# Fitting a nanobody to a nucleotidyltransferase domain

A phenylalanine on a helix is the landmark of this site on the target, a nucleotidyltransferase domain-containing protein from Alphaproteobacteria. The binder is a nanobody, and both chains are numbered sequentially. Every structure and binding effect described here is computed rather than measured.

Target: MRRDEAIARLRAAEPEIRARGVGGLYLFGSVARDAGEAHSDIDVFVDPDPTRRFGFGEFMAVYELLQERLGAKVDYTTREGLHRRLRPEIKNMAVRVL

Starting nanobody: QVQLQESGGGLVQAGSSLRLACAATGSFFSIIFMGWYRQAPGKQRGMVAIIDTDGNTEYADSVKGRFTISRDNAKNTVYLQMNSLKPEDTATYYCHAYVHLYGPGSVSRYVYWGQGTQVTVSS

The predicted pose of the binder on its target:
Amino acid sequence: MRRDEAIARLRAAEPEIRARGVGGLYLFGSVARDAGEAHSDIDVFVDPDPTRRFGFGEFMAVYELLQERLGAKVDYTTREGLHRRLRPEIKNMAVRVL
Amino acid sequence: QVQLQESGGGLVQAGSSLRLACAATGSFFSIIFMGWYRQAPGKQRGMVAIIDTDGNTEYADSVKGRFTISRDNAKNTVYLQMNSLKPEDTATYYCHAYVHLYGPGSVSRYVYWGQGTQVTVSS
């Protein structure tokens, strides 16, 4: 999927994503570099909104929503869930979408 | 890569108990959390209970105080003890797991689902 298309789909879903306790959403990996193929996984991490509940149920609801709206397999985590070795590289390349 | 096998469903009378089990098998680095969703006919699939590797839990309000989720890390198995069952608990119960497939230095994290097990509670 092209980066511009992924961004457009995610932004169209913004109210639904934020309603589930997301404060920020970032693309990374091949789609964020605009190097993704048609069948590439879409790499996403989210920051919870600190003023809202973001438990396991909300995490799962966002996952299902992202897969539905992107129409693709999503590699999904929180910023805290990113592995320590990957964090600096991901922070430099990540594209904030929401 | 990852298979989830549910067991323990069945037909019981209201007020009875059941214990569901779900075992994860296959090739993976770790299971981040596991749990149960359920879907009754004509309804959306809803969260029942989830437990992570540290033992933190979350329950749907409708099952708090009646259902208990637990895990056996050595067996990669999660259990749902369902007490004081009601007819409204009748549903297909789906196990799920949020899994880290390839280990440190990888970002491959996915959700897997079981095929479901039927729980029917008669009055």

At the start, residues from the nanobody's binding loops (CDRs) and framework cover the target's helical patch of Phe56, Phe59, Met60 and Tyr63. CDR3 also runs along the target strand carrying Asp75 and Tyr76.

## 1. Positions 28, 108 and 109

Where does predicted binding stand after changing nanobody phenylalanine 28 to glycine, serine 108 to lysine and arginine 109 to lysine?

Result: Ahead of the start, and all three substitutions are kept. In CDR3, Ser108 offered only a backbone hydrogen bond to target Asp75, whereas Lys108 forms salt bridges with the acidic cluster of Asp41, Asp43 and Asp75. Lys109 retains arginine's bonds and adds backbone pairing with target Tyr76. Position 28 has no stable contact either way. Charge pairing plausibly helps, but no substitution is tested alone.

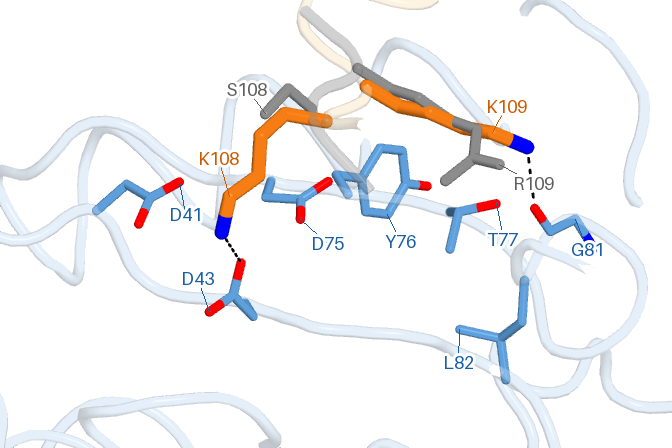
Serine 108 to lysine and arginine 109 to lysine, with old side chains gray, new ones orange, and target residues including Asp41, Asp43 and Asp75 blue. These views use one predicted model apiece and draw its polar contacts as dashes; the text goes by what most predictions agree on, which may be fewer bonds.

## 2. Position 109

Is changing lysine 109 to serine predicted to weaken or strengthen association?

Result: It strengthens the modelled association and is carried forward. Serine keeps the backbone bonds to target Asp75 and Tyr76 and trades a hydrogen bond to Gly81 for one to Arg85. Nanobody His100 and Val107 also engage Arg85, although Lys108 loses its Asp75 salt bridge. A small, neutral residue probably lets the loop settle beside the positive arginine.

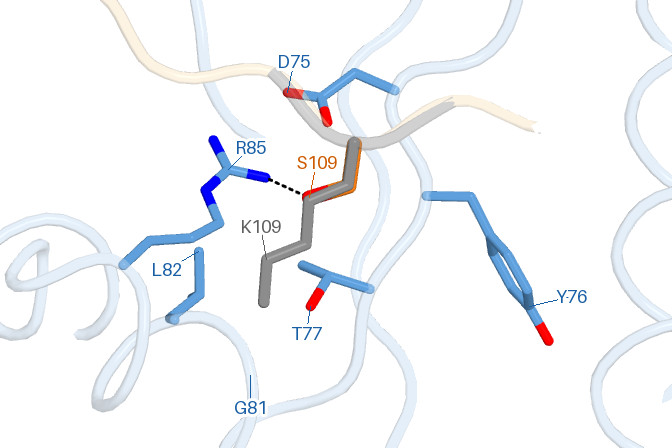
Lysine 109 to serine, with target Asp75, Tyr76, Gly81 and Arg85.

## 3. Position 109

What does changing serine 109 to threonine do to the predicted grip?

Result: It loosens it, so serine stays. Threonine gains hydrogen bonds to target Asp75 and Tyr76 but gives up the one to Arg85. Its extra methyl group may steer the hydroxyl away from the more useful partner.

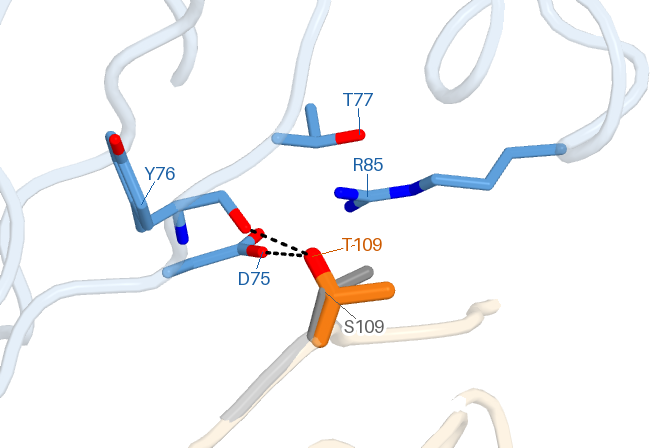
Serine 109 to threonine, with target Asp75, Tyr76 and Arg85.

## 4. Positions 58, 107 and 110

How does a mutant changing glutamate 58 to leucine, valine 107 to glycine and tyrosine 110 to histidine compare with the best design so far?

Result: Far behind in predicted binding. Nanobody Glu58 had paired with target Arg53 and bonded to the backbone of Phe56 and Gly57. Val107 had rested on target Arg85, and Tyr110 had bonded to Asp41. The mutant cannot be placed reliably, so its contacts and each substitution's role are unknown.

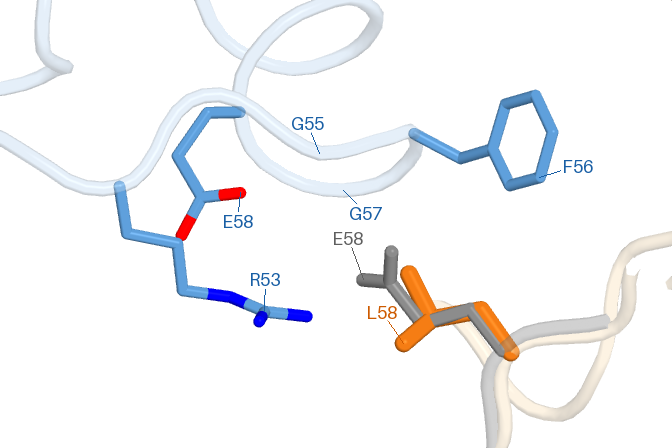
Glutamate 58 to leucine, overlaid on the earlier pose, with target Arg53, Phe56 and Gly57.

## 5. Position 110

Does changing tyrosine 110 to methionine weaken or strengthen the computed association?

Result: It weakens it greatly. Tyrosine lay across target Lys73, Val74 and Asp75 and hydrogen-bonded to Asp41. Methionine reaches only Lys73, and nanobody Lys108 loses its salt bridge to target Asp43. A flexible chain without a hydroxyl seems unable to brace this end of the loop.

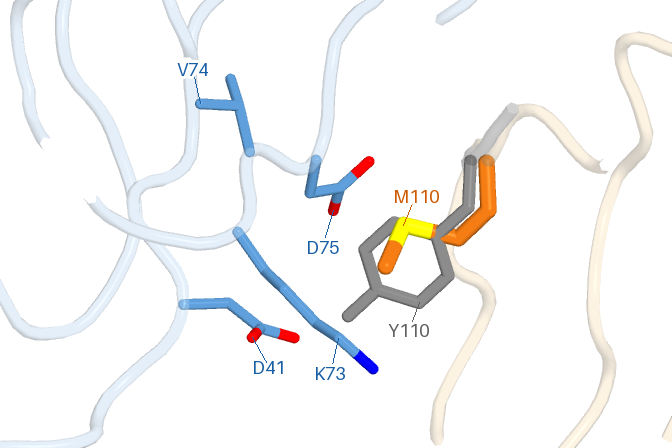
Tyrosine 110 to methionine, with target Asp41, Lys73, Val74 and Asp75.

## 6. Positions 50, 52 and 108

Is the grip expected to tighten or loosen on changing isoleucine 50 to leucine, aspartate 52 to serine and lysine 108 to arginine?

Result: The predicted grip loosens sharply. Positions 50 and 52 in CDR2 still touch target Phe56, and Arg108 even adds a salt bridge to Asp75. Elsewhere, nanobody Tyr37 leaves target Met60, Arg45 loses its pairing with target Glu64, and Tyr98 stops resting on target Tyr76. The nanobody may have shifted, though no single substitution can be blamed.

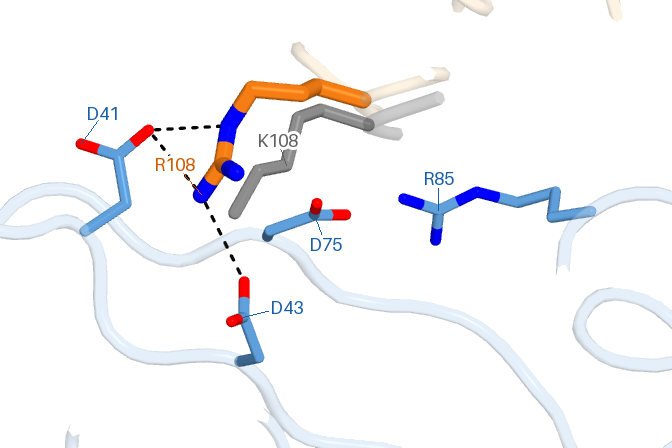
Lysine 108 to arginine, with target Asp41, Asp43 and Asp75.

## 7. Position 109

Where does changing serine 109 to glutamate leave predicted binding?

Result: Behind the best design so far. Glutamate keeps the backbone bonds and forms a salt bridge with target Arg85, but also brings negative charge close to target Asp75. That repulsion, or the added bulk, may outweigh the new pairing.

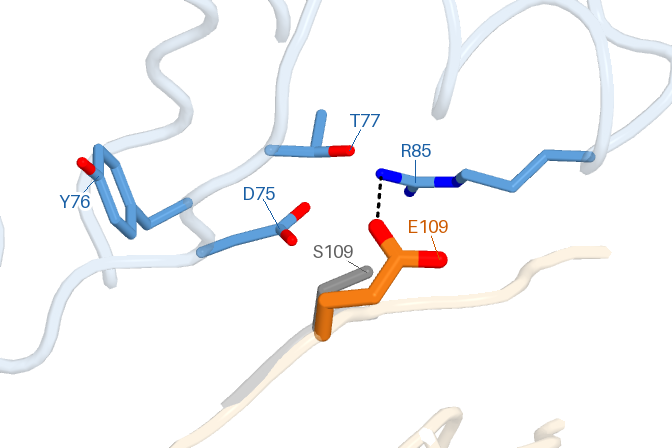
Serine 109 to glutamate, with target Asp75, Tyr76 and Arg85.

## 8. Position 56

Does changing nanobody asparagine 56 to tryptophan weaken or strengthen the modelled association?

Result: It weakens it considerably. Asparagine only grazed target Phe56, while tryptophan presses against it, and nanobody Tyr98 loses its packing on target Tyr76. The large ring may disturb how the nanobody sits, but the contacts do not explain so large a drop.

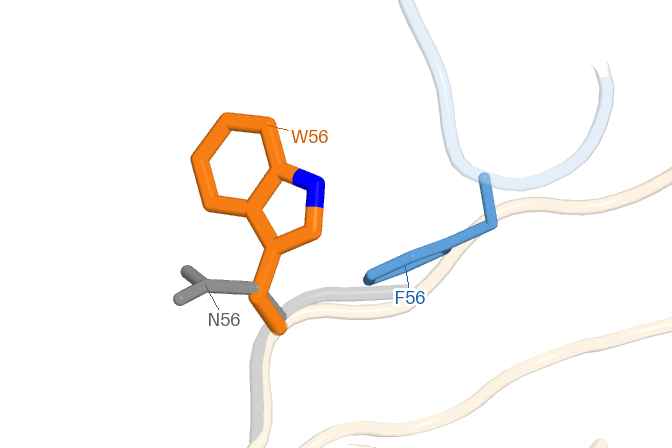
Nanobody asparagine 56 to tryptophan beside target Phe56, with the old binder overlaid on the new pose.

## 9. Position 100

How does the predicted grip respond to changing histidine 100 to proline?

Result: It becomes much weaker. Histidine leaned on target Arg85, and the mutant has no dependable binding position. Proline restricts the backbone and lacks an amide hydrogen, so it may distort CDR3.

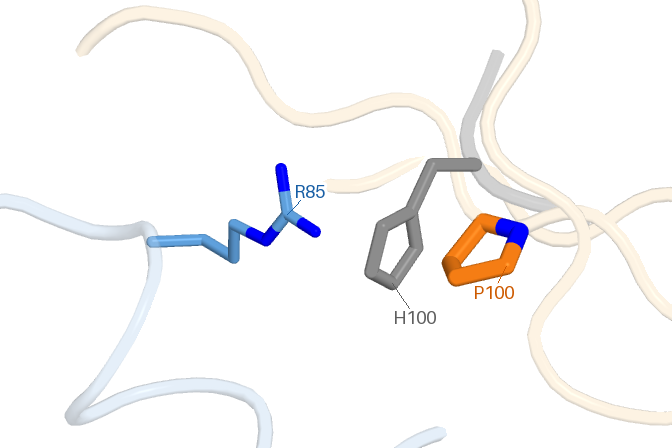
Histidine 100 to proline, with target Arg85.

## 10. Positions 52, 98 and 112

Where does a mutant changing aspartate 52 to glutamate, tyrosine 98 to phenylalanine and tyrosine 112 to histidine stand in predicted binding?

Result: Far behind the best design so far. Position 52 loses hold of target Phe56, and position 112 loses its faint touch on Lys73. Without a hydroxyl, nanobody Phe98 makes no bond to the target's Tyr76 backbone and lies against Phe59, Met60 and Tyr63. Nanobody Glu58 also partly disengages. Any of these losses could contribute.

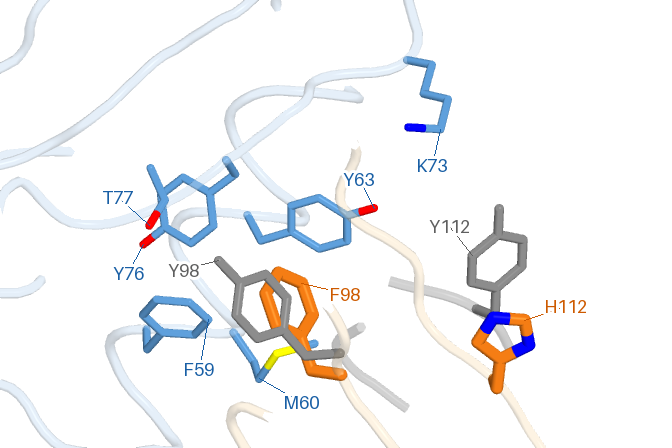
Tyrosine 98 to phenylalanine and tyrosine 112 to histidine, with target Phe59, Met60, Tyr63, Lys73 and Tyr76.

## 11. Positions 52, 58 and 109

Is association predicted to weaken or strengthen on changing aspartate 52 to phenylalanine, glutamate 58 to arginine and serine 109 to leucine?

Result: It is predicted to weaken greatly. The old residues touched target Phe56, paired with Arg53 and bonded to Arg85, respectively, and no trustworthy arrangement emerges for the mutant. Added bulk or repulsion from Arg53 could be responsible, but the effects cannot be separated.

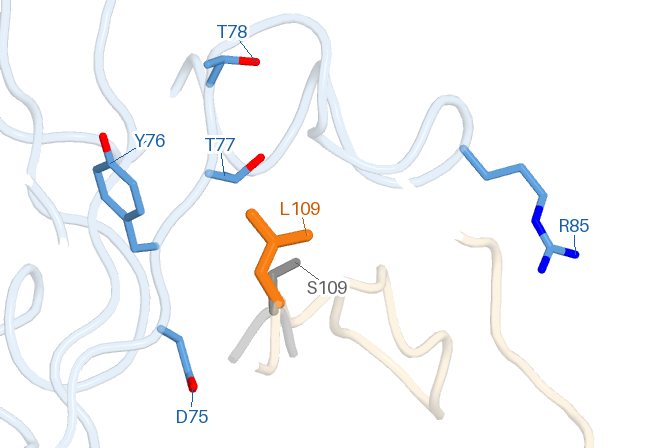
Serine 109 to leucine, with target Asp75, Tyr76 and Arg85.

## 12. Positions 56, 108 and 110

What happens to the computed grip on changing asparagine 56 to phenylalanine, lysine 108 to serine and tyrosine 110 to phenylalanine?

Result: It weakens sharply. The mutant lacks the charge that paired with target Asp41 and Asp43 and the hydroxyl suited to bonding with Asp41, and it adds bulk near target Phe56. Each is a possible cause, but its placement is too uncertain to reveal new contacts.

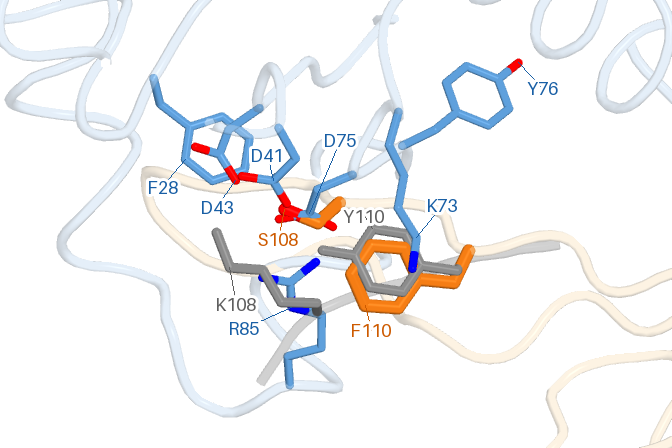
Lysine 108 to serine and tyrosine 110 to phenylalanine, overlaid on the earlier pose, with target Asp41, Asp43 and Asp75.

## 13. Position 100

Where does changing histidine 100 to aspartate put predicted binding?

Result: Ahead of the best design so far, and the substitution is kept. Histidine rested against target Arg85, whereas aspartate forms a salt bridge with neighbouring Arg84. Nanobody Ile32 now touches Arg84 too. Negative charge appears to suit this basic stretch of helix.

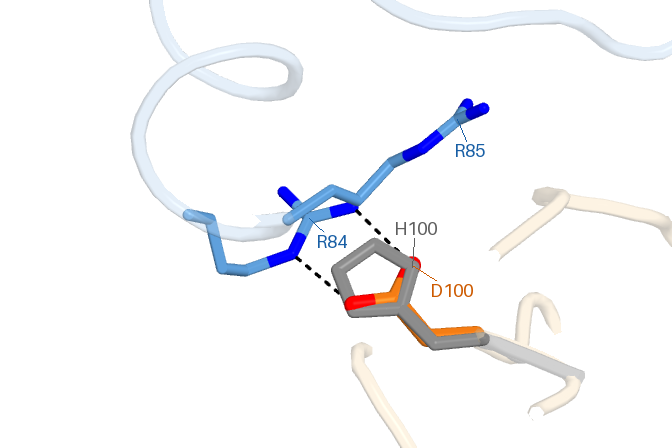
Histidine 100 to aspartate, with target Arg84 and Arg85.

## 14. Position 33

Does changing phenylalanine 33 to tryptophan weaken or strengthen the predicted association?

Result: It weakens it. Either ring at this CDR1 position contacts target Phe56, Phe59 and Met60, so tryptophan gains no new partner, while nanobody Tyr98 loses its packing on target Tyr76. Phenylalanine probably fills the space already.

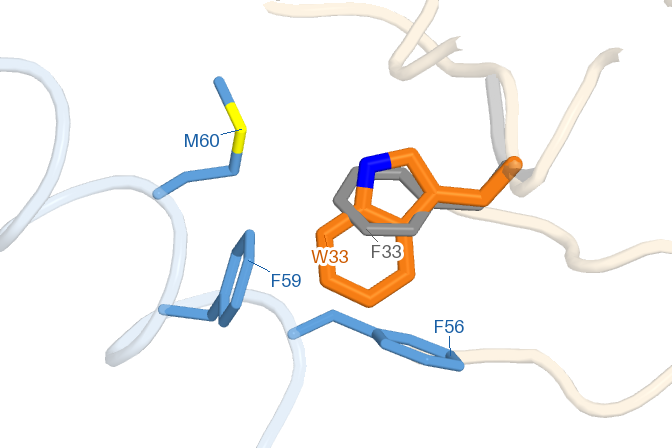
Phenylalanine 33 to tryptophan, with target Phe56, Phe59 and Met60.

## 15. Position 32

Does changing isoleucine 32 to phenylalanine tighten or loosen the modelled grip?

Result: It loosens it greatly. Isoleucine lay against target Arg84, and the mutant cannot be positioned with confidence. The rigid ring may crowd that arginine or reshape CDR1.

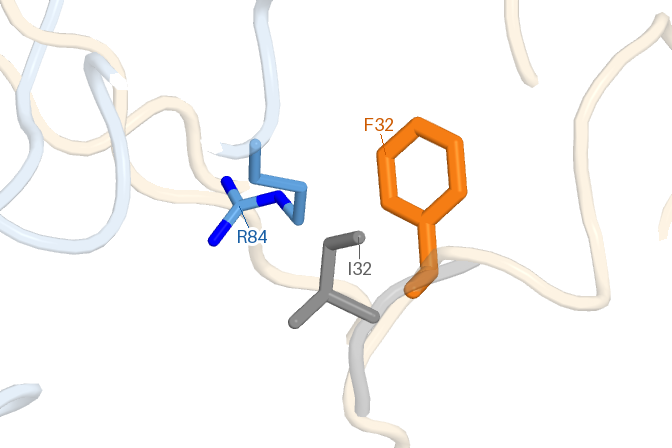
Isoleucine 32 to phenylalanine, overlaid on the earlier pose, with target Arg84.

## 16. Position 32

Where does predicted binding stand after changing isoleucine 32 to glycine?

Result: Far behind the best design so far. Glycine loses the contact with target Arg84 and may make the loop more flexible. Since both larger and smaller residues fare poorly, a medium-sized aliphatic side chain seems to fit best.

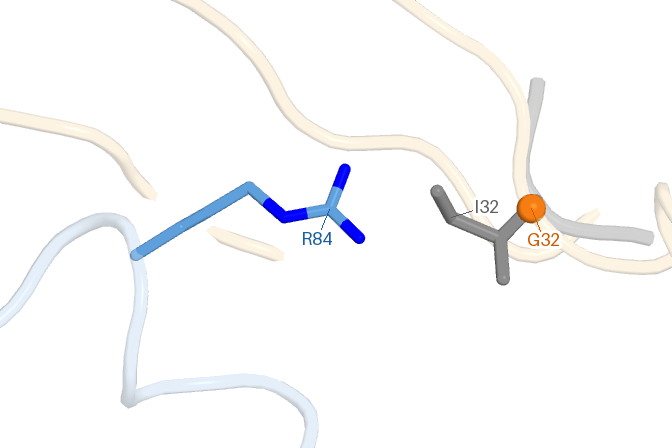
Isoleucine 32 to glycine, with target Arg84.

## What the target wants

The best design overall is mutant 13, predicted to bind far better than the start. It changes phenylalanine 28 to glycine, histidine 100 to aspartate, serine 108 to lysine and arginine 109 to serine.

Final nanobody: QVQLQESGGGLVQAGSSLRLACAATGSGFSIIFMGWYRQAPGKQRGMVAIIDTDGNTEYADSVKGRFTISRDNAKNTVYLQMNSLKPEDTATYYCHAYVDLYGPGSVKSYVYWGQGTQVTVSS

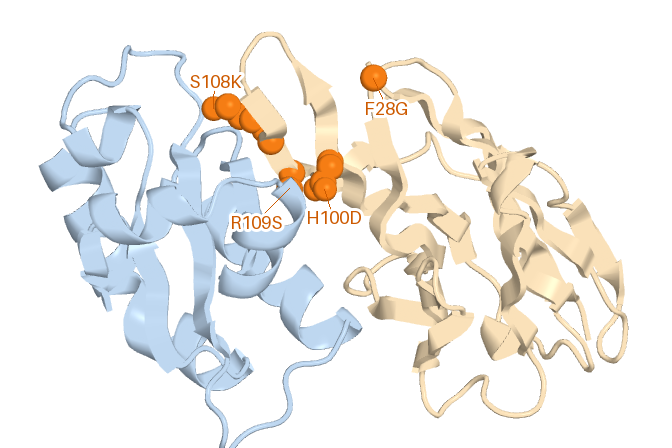
The final complex, with the target pale blue, the nanobody pale orange and side chains that differ from the start as orange spheres.

The predictions favor a CDR3 that matches the target's local charges. Nanobody Asp100 meets target Arg84, while small, neutral Ser109 pairs with the target strand and bonds to Arg85. At the acidic cluster, Tyr110 supplies a ring and a hydroxyl, and Lys108 supplies positive charge, although its contribution is never isolated.

Over the target's hydrophobic helix, the favored designs keep nanobody Phe33 and its supporting residues, including Tyr37, Ile50, Tyr98 and Val111, with Glu58 bonding to the target backbone. They also keep medium-sized Ile32 against target Arg84.

The predictions argue against tryptophan at nanobody positions 33 or 56, phenylalanine or glycine at 32, proline at 100, methionine at 110, and branched or charged residues at 109. They favor preserving the existing fit over adding bulk for extra contact.